The target is an ImmA/IrrE family metallo-endopeptidase from a Gammaproteobacteria bacterium: MVSAQATHQVEEIADPSLPDIAAVHFEPGRTPVILYNPILCRQAGPALCEFYRQHEYGHIELQHYKRDDLTAREKESEADRWAARHAPLAAVMAAYRFFSSGGGTTPVHGNSQERAARLLTRTEKIQVARSPLAISARAL

The starting design is a 67-residue minibinder: MTEEEIRRMSPEELARAALRLFPADPDGGMDLFELFVERMGDTLPDLVDFTPDEMAAFFRLYLARNA

Predicted structure:
């Protein structure tokens, strides 16, 4: 299936009772597990479902299970940005369109348009190049 | 831009030019997008239904990964 370095040997378990497309489960001393709802995944379509799957891998790769320096909202934002950088572009665009249309609003993600905008930003690049917008308007 | 200049542009150059055009000249931006799609071939998702804002978002994502 997926064999990229970002997709560690993580078990993915179908759970049709899951209230969201995907979730990650951490237990001390055990390898993380990704749960997915195959019914919701089918309804969302393969591209959007793949974005949600990569979002959960973001929690794993960023080691959110042991990060006490972040709020829940901050962890979700990091996972969204991780997915935006690692998921296939089709998956990211499906998520962008879904969030832009009002989908995906939750207490931890906040406004759906803000969630969509987060997919387009690179946190490190934005903080380093905060002053100049020359790239967008007059560069090259 | 002349057609010769456009024909020489890389996908990255097309993406940057399209981003520059979309706010003021959406038709010009769409023309560059269509050329971008032609050069990228089967590697792109189906973008036919995308609005100008969605096209601009796609170009930002593409450039972020290929920069």
């Amino acid at each position: 299936m997926v064999s990229a370095q970002a997709t560690h040997q993580v078990e993915e378990i179908a759970d049709p009772s899951l209230p969201d497309i995907a979730a990650v489960h951490f237990e001390p001393g055990r390898t993380p597990v990704i749960l997915y709802n195959p019914i919701l995944c089918r309804q969302a379509g393969p591209a959007l479902c793949e974005f949600y799957r990569q979002h959960e891998y973001g929690h794993i790769e960023l080691q959110h299970y042991k990060r006490d320096d972040l709020t829940a909202r901050e962890k979700e934002s990091e996972a969204d940005r991780w997915a935006a950088r690692h998921a296939p572009l089709a998956a990211v665009m499906a998520a962008y369109r879904f969030f832009s249309s009002g989908g995906g609003t939750t207490p931890v993600h906040g406004n759906s348009q803000e969630r969509a905008a987060r997919l387009l930003t690179r946190t490190e690049k934005i903080q380093v190049a905060r002053s100049p917008l020359a790239i967008s308007a007059r560069a090259l | 831009m002349t057609e010769e200049e456009i024909r020489r542009m890389s996908p990255e150059e097309l993406a940057r030019a399209a981003l520059r055009l979309f706010p003021a000249d959406p038709d010009g931006g769409m023309d560059l997008f269509e050329l971008f799609v032609e050069r990228m071939g089967d590697t792109l998702p189906d973008l036919v239904d995308f609005t100008p804002d969605e096209m601009a978002a796609f170009f930002r994502l593409y450039l972020a990964r290929n920069a």

The site is mostly helical, with a hydrophobic patch formed by target L89, A90, V92, M93, Y96 and L120, bordered by R85 and R97. The binder covers it with its fourth helix and the preceding loop. Residues numbered up to 67 here are the binder's, and those above 80 are the target's. All structures and binding outcomes come from a computational model, and none has been measured in an experiment.

Each variant is made from the current lead, the best design so far.

## Variant 1: D42E

Binder loop residue D42 has no lasting contact with the target. What does lengthening it with D42E do?

Predicted binding is about the same, so the starting design remains the current lead. The binder shifts, E42 grazes target L89, and L61 loses contact with target L120.

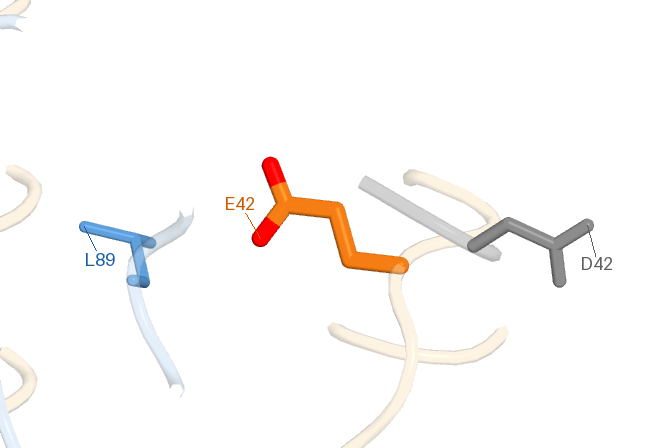
D42E beside target L89, with the old binder overlaid on the new pose, the old side chain gray, the new one orange and the target blue. In every panel, a dashed line is a polar contact in that particular model; the text goes by what most predictions agree on, which may be fewer bonds.

## Variant 2: E34L, D42E, L61I

E34 in helix 3 and D42 make no steady target contact, while L61 in helix 4 rests on target V92 and L120. How do E34L, D42E and L61I fare together?

This variant is predicted to bind much more tightly and becomes the current lead. I61 keeps the same partners, E42 brushes L89, and L34 stays out of contact. Binder A67 gains target R122, while F50 loses R97 and A57 loses L120. Since D42E alone changes little, isoleucine may fit the patch better, but its effect cannot be separated from the others.

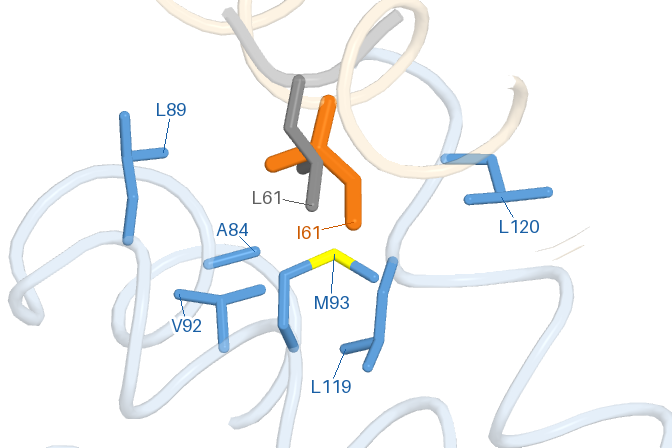
L61I among target L89, V92, M93 and L120.

## Variant 3: R65F

R65 in helix 4 hydrogen-bonds to the target backbone at A84, R85 and A87 and lies against R85 and L89. What follows from R65F?

Binding is predicted to be much weaker, and the replacement is dropped. The binder can no longer be placed reliably. A phenyl ring cannot donate arginine's hydrogen bonds, which probably anchor this end of the helix.

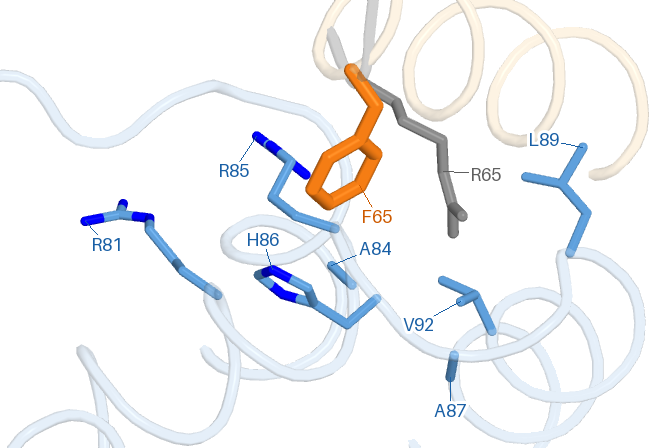
R65F overlaid on the earlier pose, near target A84, R85, A87 and L89.

## Variant 4: F58S

F58 in helix 4 sits against target L89 and M93. What is the effect of F58S?

The variant is predicted to bind much more weakly and is set aside. S58 reaches only M93, and as the binder shifts, I61 gains contact with L89 and R65 loses it. Small, polar serine likely leaves this hydrophobic surface poorly covered.

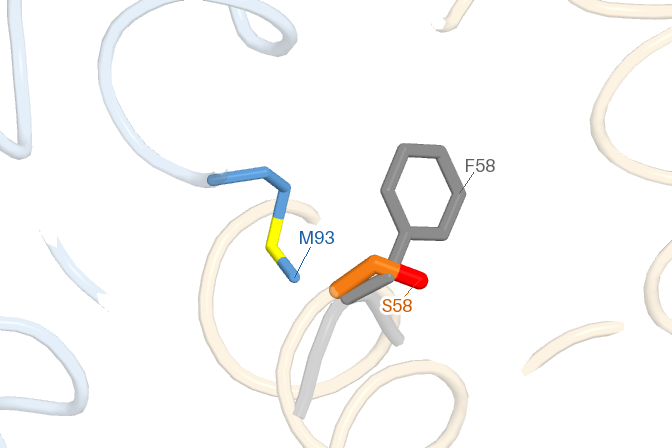
F58S beside target M93, with the old binder overlaid on the new pose.

## Variant 5: L44I

Loop residue L44 touches target A90. Does moving its branch point with L44I matter?

It does: the variant is predicted to bind more tightly and takes over as the current lead. I44 still touches A90, while F50 and E54 now both press against target R97. Branching nearer the backbone may settle the loop and help seat its neighbors.

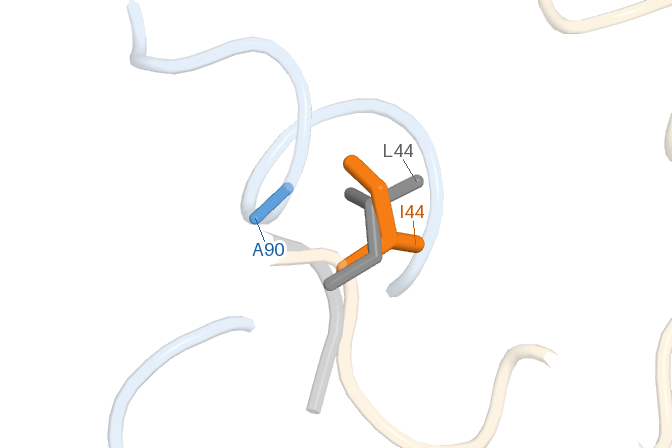
L44I beside target A90.

## Variant 6: L47P, P52Q, F58L

L47 in the loop and P52 in helix 4 lack steady target contacts, whereas F58 covers target L89 and M93. What comes of L47P, P52Q and F58L?

Tighter binding is predicted, and all three are carried forward. L58 keeps both partners, and P47 and Q52 stay off the target. I44 and E42 now lie against L89, with E42 also hydrogen-bonding to its backbone. Proline may shape the loop, or the smaller leucine may let it approach, but neither is tested alone.

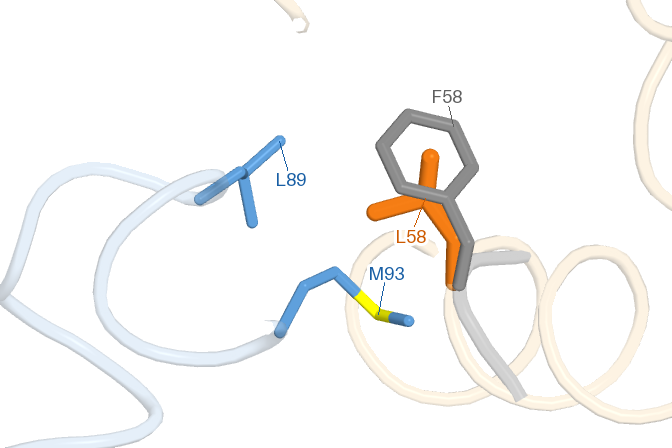
F58L with target L89 and M93.

## Variant 7: E42W, I44L, A64Q

E42 hydrogen-bonds to target L89, I44 touches L89 and A90, and A64 in helix 4 skims R85, L120 and R122. How does the binder respond to E42W, I44L and A64Q?

It is predicted to bind much more weakly, so the current lead stands. No dependable bound arrangement emerges. Tryptophan cannot accept a hydrogen bond as glutamate does, which may contribute, though any of the three could be responsible.

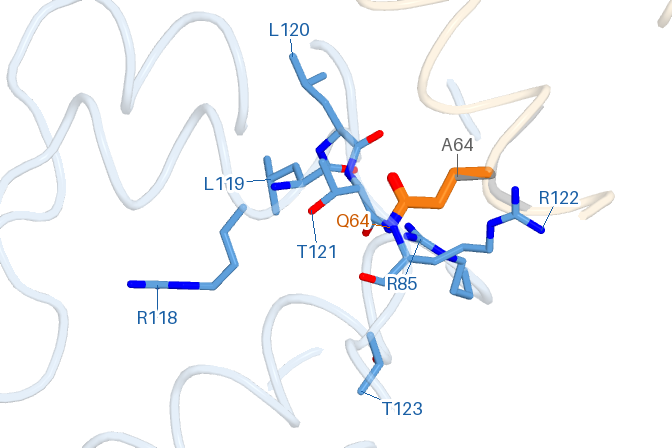
A64Q overlaid on the earlier pose, near target R85, L120, T121 and R122.

## Variant 8: A64Y

A64 makes only glancing contact with target R85, L120 and R122. What happens when A64Y puts a ring there?

The variant is predicted to bind more weakly, and alanine stays. Y64 does lie against L120 and R122, but accommodating its bulk may cost more than those contacts return.

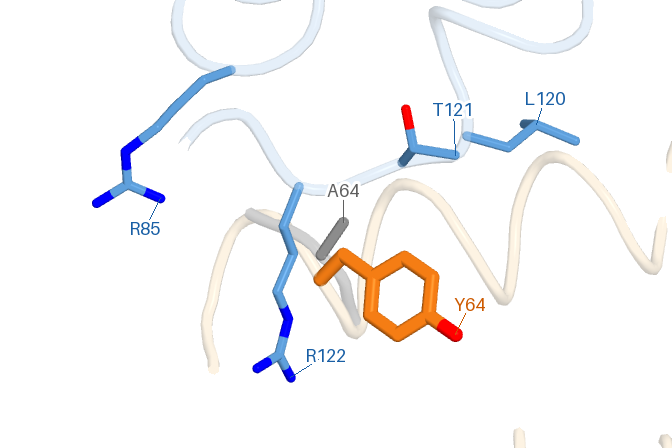
A64Y with target R85, L120, T121 and R122.

## Variant 9: R65E

R65 still hydrogen-bonds to the backbone of target A84, R85 and A87. What does reversing its charge with R65E do?

Much weaker binding is predicted, and arginine is retained. The binder's placement becomes uncertain. Glutamate, like phenylalanine, offers no side-chain donor to backbone carbonyls, which could explain both results.

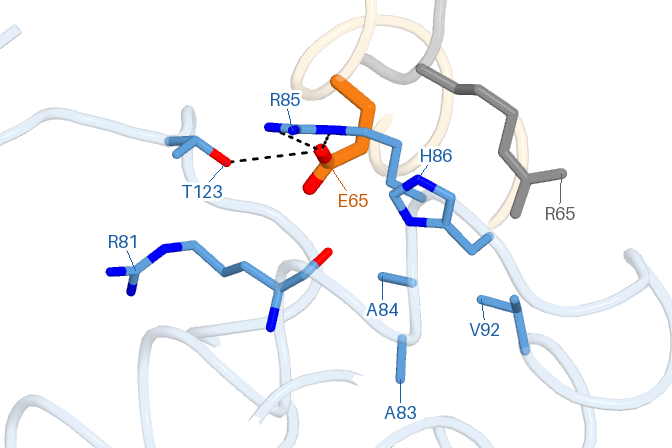
R65E near target A83, A84, R85 and H86.

## Variant 10: I44L, L58F, I61L

I44 contacts target L89 and A90, L58 contacts L89 and M93, and I61 contacts V92 and L120. What if I44L, L58F and I61L restore the starting residues?

The combination is predicted to bind more weakly and is not kept. L44 touches only A90, F58 keeps both partners, and L61 trades L120 for L89. Binder M40 and E42 lose L89, hydrogen bond included. All three positions stay hydrophobic, so shape seems to matter.

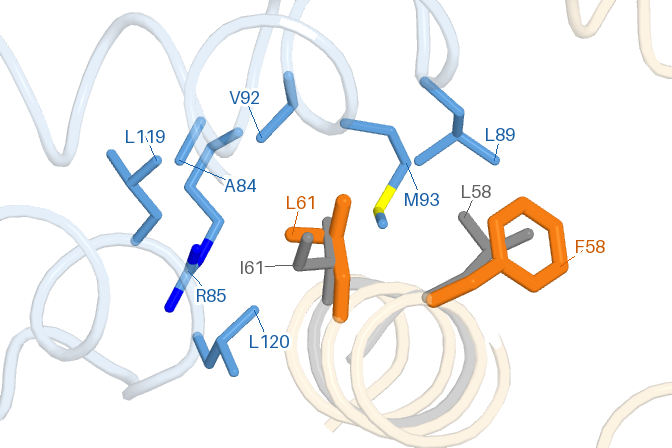
I61L and L58F among target L89, V92, M93 and L120.

## Variant 11: E42W, E54Q, I61F

E42 bonds to the backbone of target L89, E54 in helix 4 touches M93 and forms a salt bridge with R97, and I61 meets V92 and L120. Where do E42W, E54Q and I61F take the design?

It is predicted to bind much more weakly, and all three are discarded. With no reliable placement, the cause is open: losing the hydrogen bond, losing the charge pair and crowding at position 61 are all plausible.

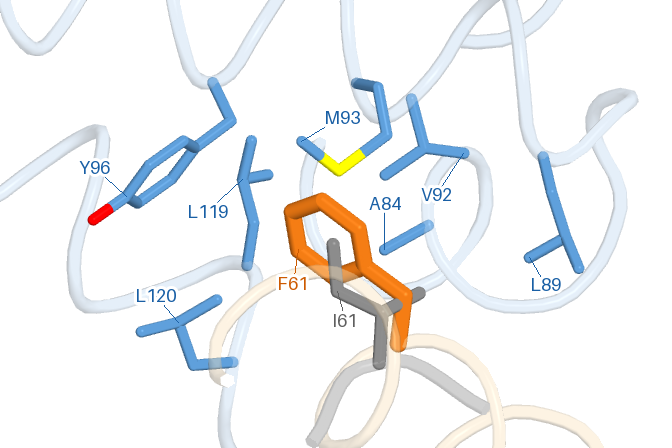
I61F overlaid on the earlier pose, among target V92, M93, Y96 and L120.

## Variant 12: A64Q

A64 lightly brushes target R85, L120 and R122. How does A64Q behave alone?

Predicted binding weakens, leaving the current lead in place. Q64 hydrogen-bonds through its own backbone to R85, bonds to the backbone of L120, and touches R122. These contacts do not explain the loss, though as with tyrosine, a larger side chain may hinder close approach.

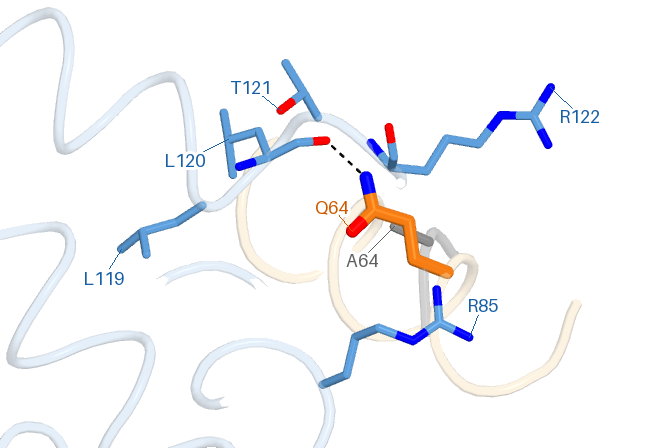
A64Q with target R85, L120, T121 and R122.

## Variant 13: I61R

I61 nestles against target V92 and L120. What is the result of I61R?

The binder is predicted to bind much more weakly, so isoleucine stays. No trustworthy pose is found, probably because a long, charged side chain is costly to bury among nonpolar ones.

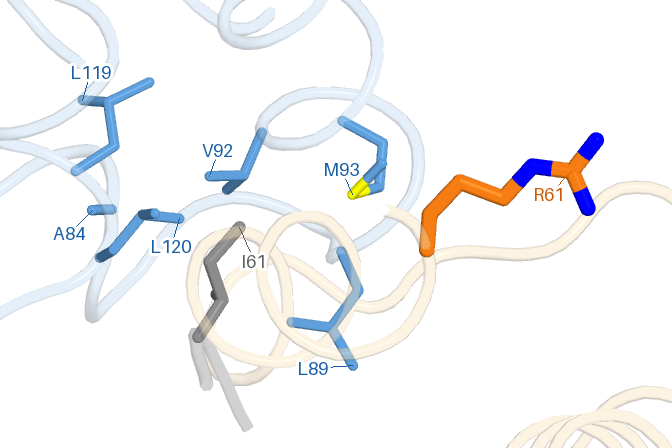
I61R overlaid on the earlier pose, among target L89, V92 and L120.

## Variant 14: L58M

L58 lies across target L89 and M93. How does the similarly sized replacement L58M compare?

It is predicted to bind much more weakly and is rejected. M58 keeps both partners and I61 gains L89, so the contacts do not account for the drop. Flexible methionine may fill the space less firmly than leucine or phenylalanine.

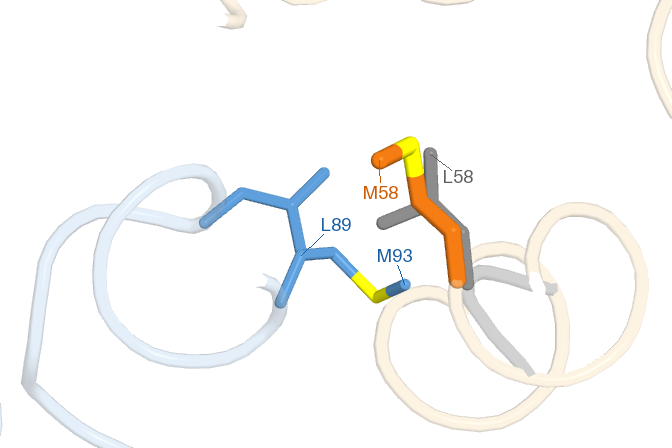
L58M with target L89 and M93.

## Variant 15: F50D, A57F, A64D

Loop residue F50 rests on target M93 and R97, A57 in helix 4 meets M93 and Y96, and A64 grazes R85, L120 and R122. What do F50D, A57F and A64D bring?

The variant is predicted to bind much more weakly, and none is kept. D50 forms a salt bridge with R97, D64 pairs with R85 and R122, and F57 reaches V92, Y96, L119 and L120. Binder P45 gains A90, while M40 loses L89. The charge pairs may not offset lost cover on M93 or crowding at position 57, but the causes are entangled.

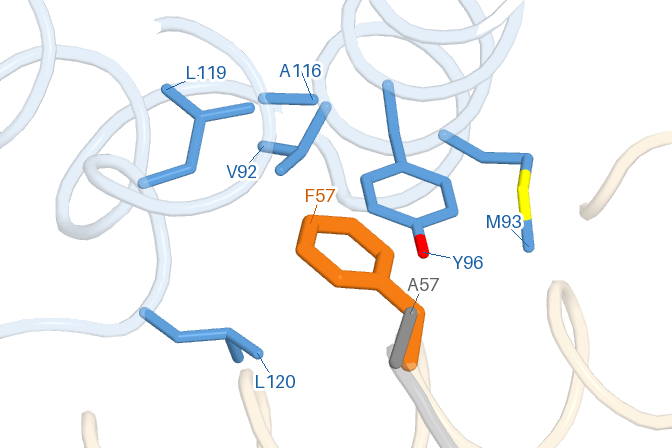
A57F among target V92, M93, Y96, L119 and L120.

## Variant 16: R20A, E38D, M40F

R20 in helix 2 and E38 in helix 3 have no steady target partners, while M40, also in helix 3, touches target L89. What changes with R20A, E38D and M40F?

Weaker binding is predicted, and the current lead holds. F40 still touches L89, but binder L58 no longer does. The ring may displace L58, or the other replacements may disturb the binder's own helices.

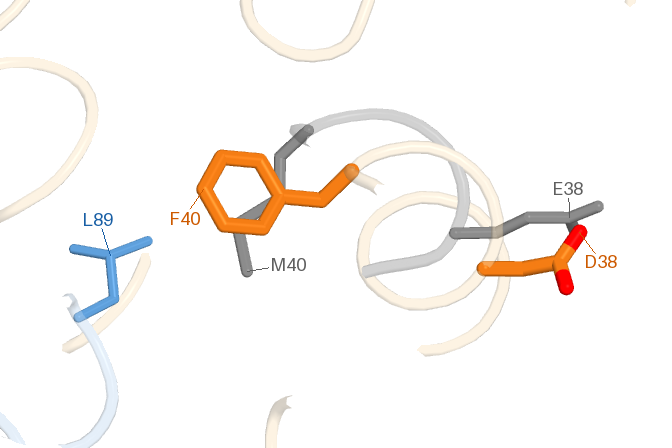
M40F and E38D with target L89.

## Variant 17: A57R

A57 faces target M93 and Y96 with only a methyl group. What does A57R do there?

This variant is predicted to bind much more weakly and is dropped. It cannot be positioned with confidence, perhaps because there is too little room for arginine.

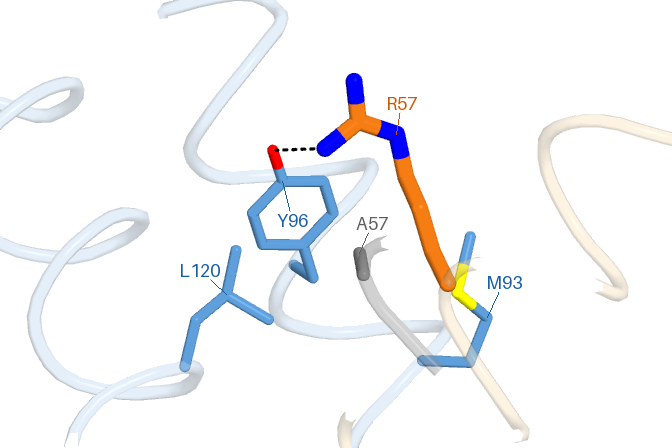
A57R near target M93, Y96 and L120.

## Variant 18: A57L

With A57 again touching target M93 and Y96, how does the nonpolar replacement A57L fare?

It too is predicted to bind much more weakly, so alanine remains. L57 touches the same residues, and E42 gains target P88. Since charged and nonpolar replacements both lose ground, size is the likelier problem.

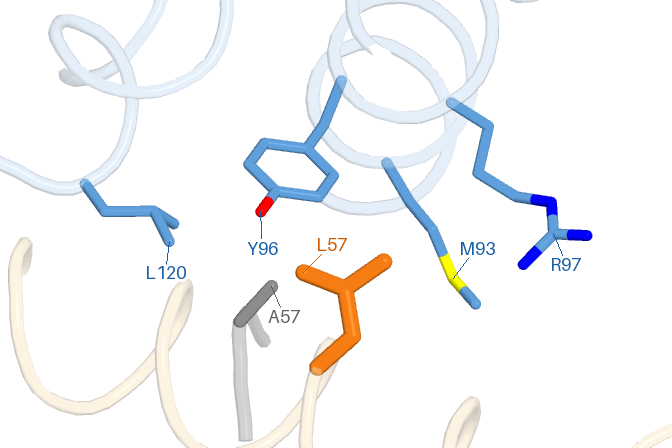
A57L with target M93, Y96, R97 and L120.

## Variant 19: M40T

M40 leans on target L89 from helix 3. What does shortening it with M40T do?

The variant is predicted to bind more tightly and becomes the current lead. T40 keeps the contact with L89, while R65 loses its own. The contacts offer no clear explanation, although a compact side chain may fit more easily among the binder residues surrounding L89.

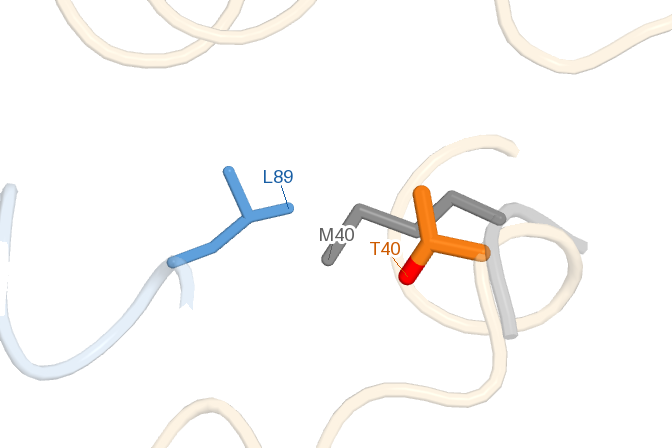
M40T beside target L89.

## What the predictions favor

The best design overall is variant 19: MTEEEIRRMSPEELARAALRLFPADPDGGMDLFLLFVERTGETIPDPVDFTQDEMAALFRIYLARNA

It carries E34L, M40T, D42E, L44I, L47P, P52Q, F58L and L61I. It is predicted to bind much more tightly than the starting design, with a confidently modelled interface.

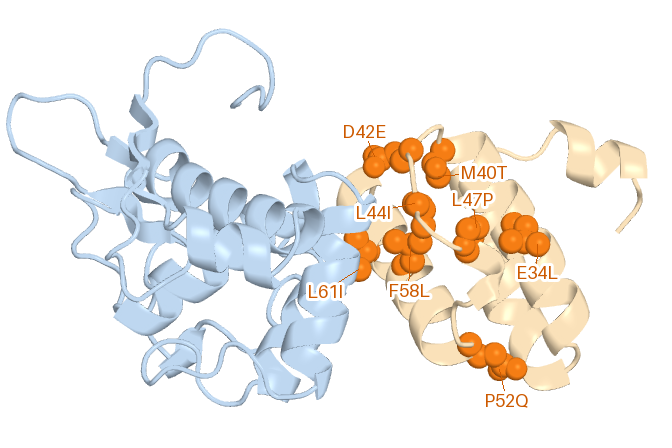
The whole final complex, with the target pale blue, the binder pale orange and the side chains that differ from the start as orange spheres.

At the center, the predictions favor closely fitted, branched hydrophobic side chains: binder L58 on target L89 and M93, and I61 on V92 and L120. Serine or methionine at 58 and arginine at 61 are strongly disfavored. Binder T40, E42 and I44 gather around target L89, with E42 bonding to its backbone. Single replacements support threonine at 40 and isoleucine at 44, whereas E34L, L47P and P52Q arrive only in groups, without steady target contacts, and their value is unknown.

Polar contacts hold both ends of helix 4. The predictions favor arginine at 65, bonding to the backbone of target A84 and A87, over a ring or an acid. At the other end, E54 pairs with target R97, while aromatic F50 covers M93 and R97, although neither is tested alone.

Finally, the predictions favor alanine at 57, against target Y96, and at 64, against T121 and R122. Larger side chains are best avoided at both positions, where every variant tried is predicted to bind more weakly, even when it adds hydrogen bonds or salt bridges.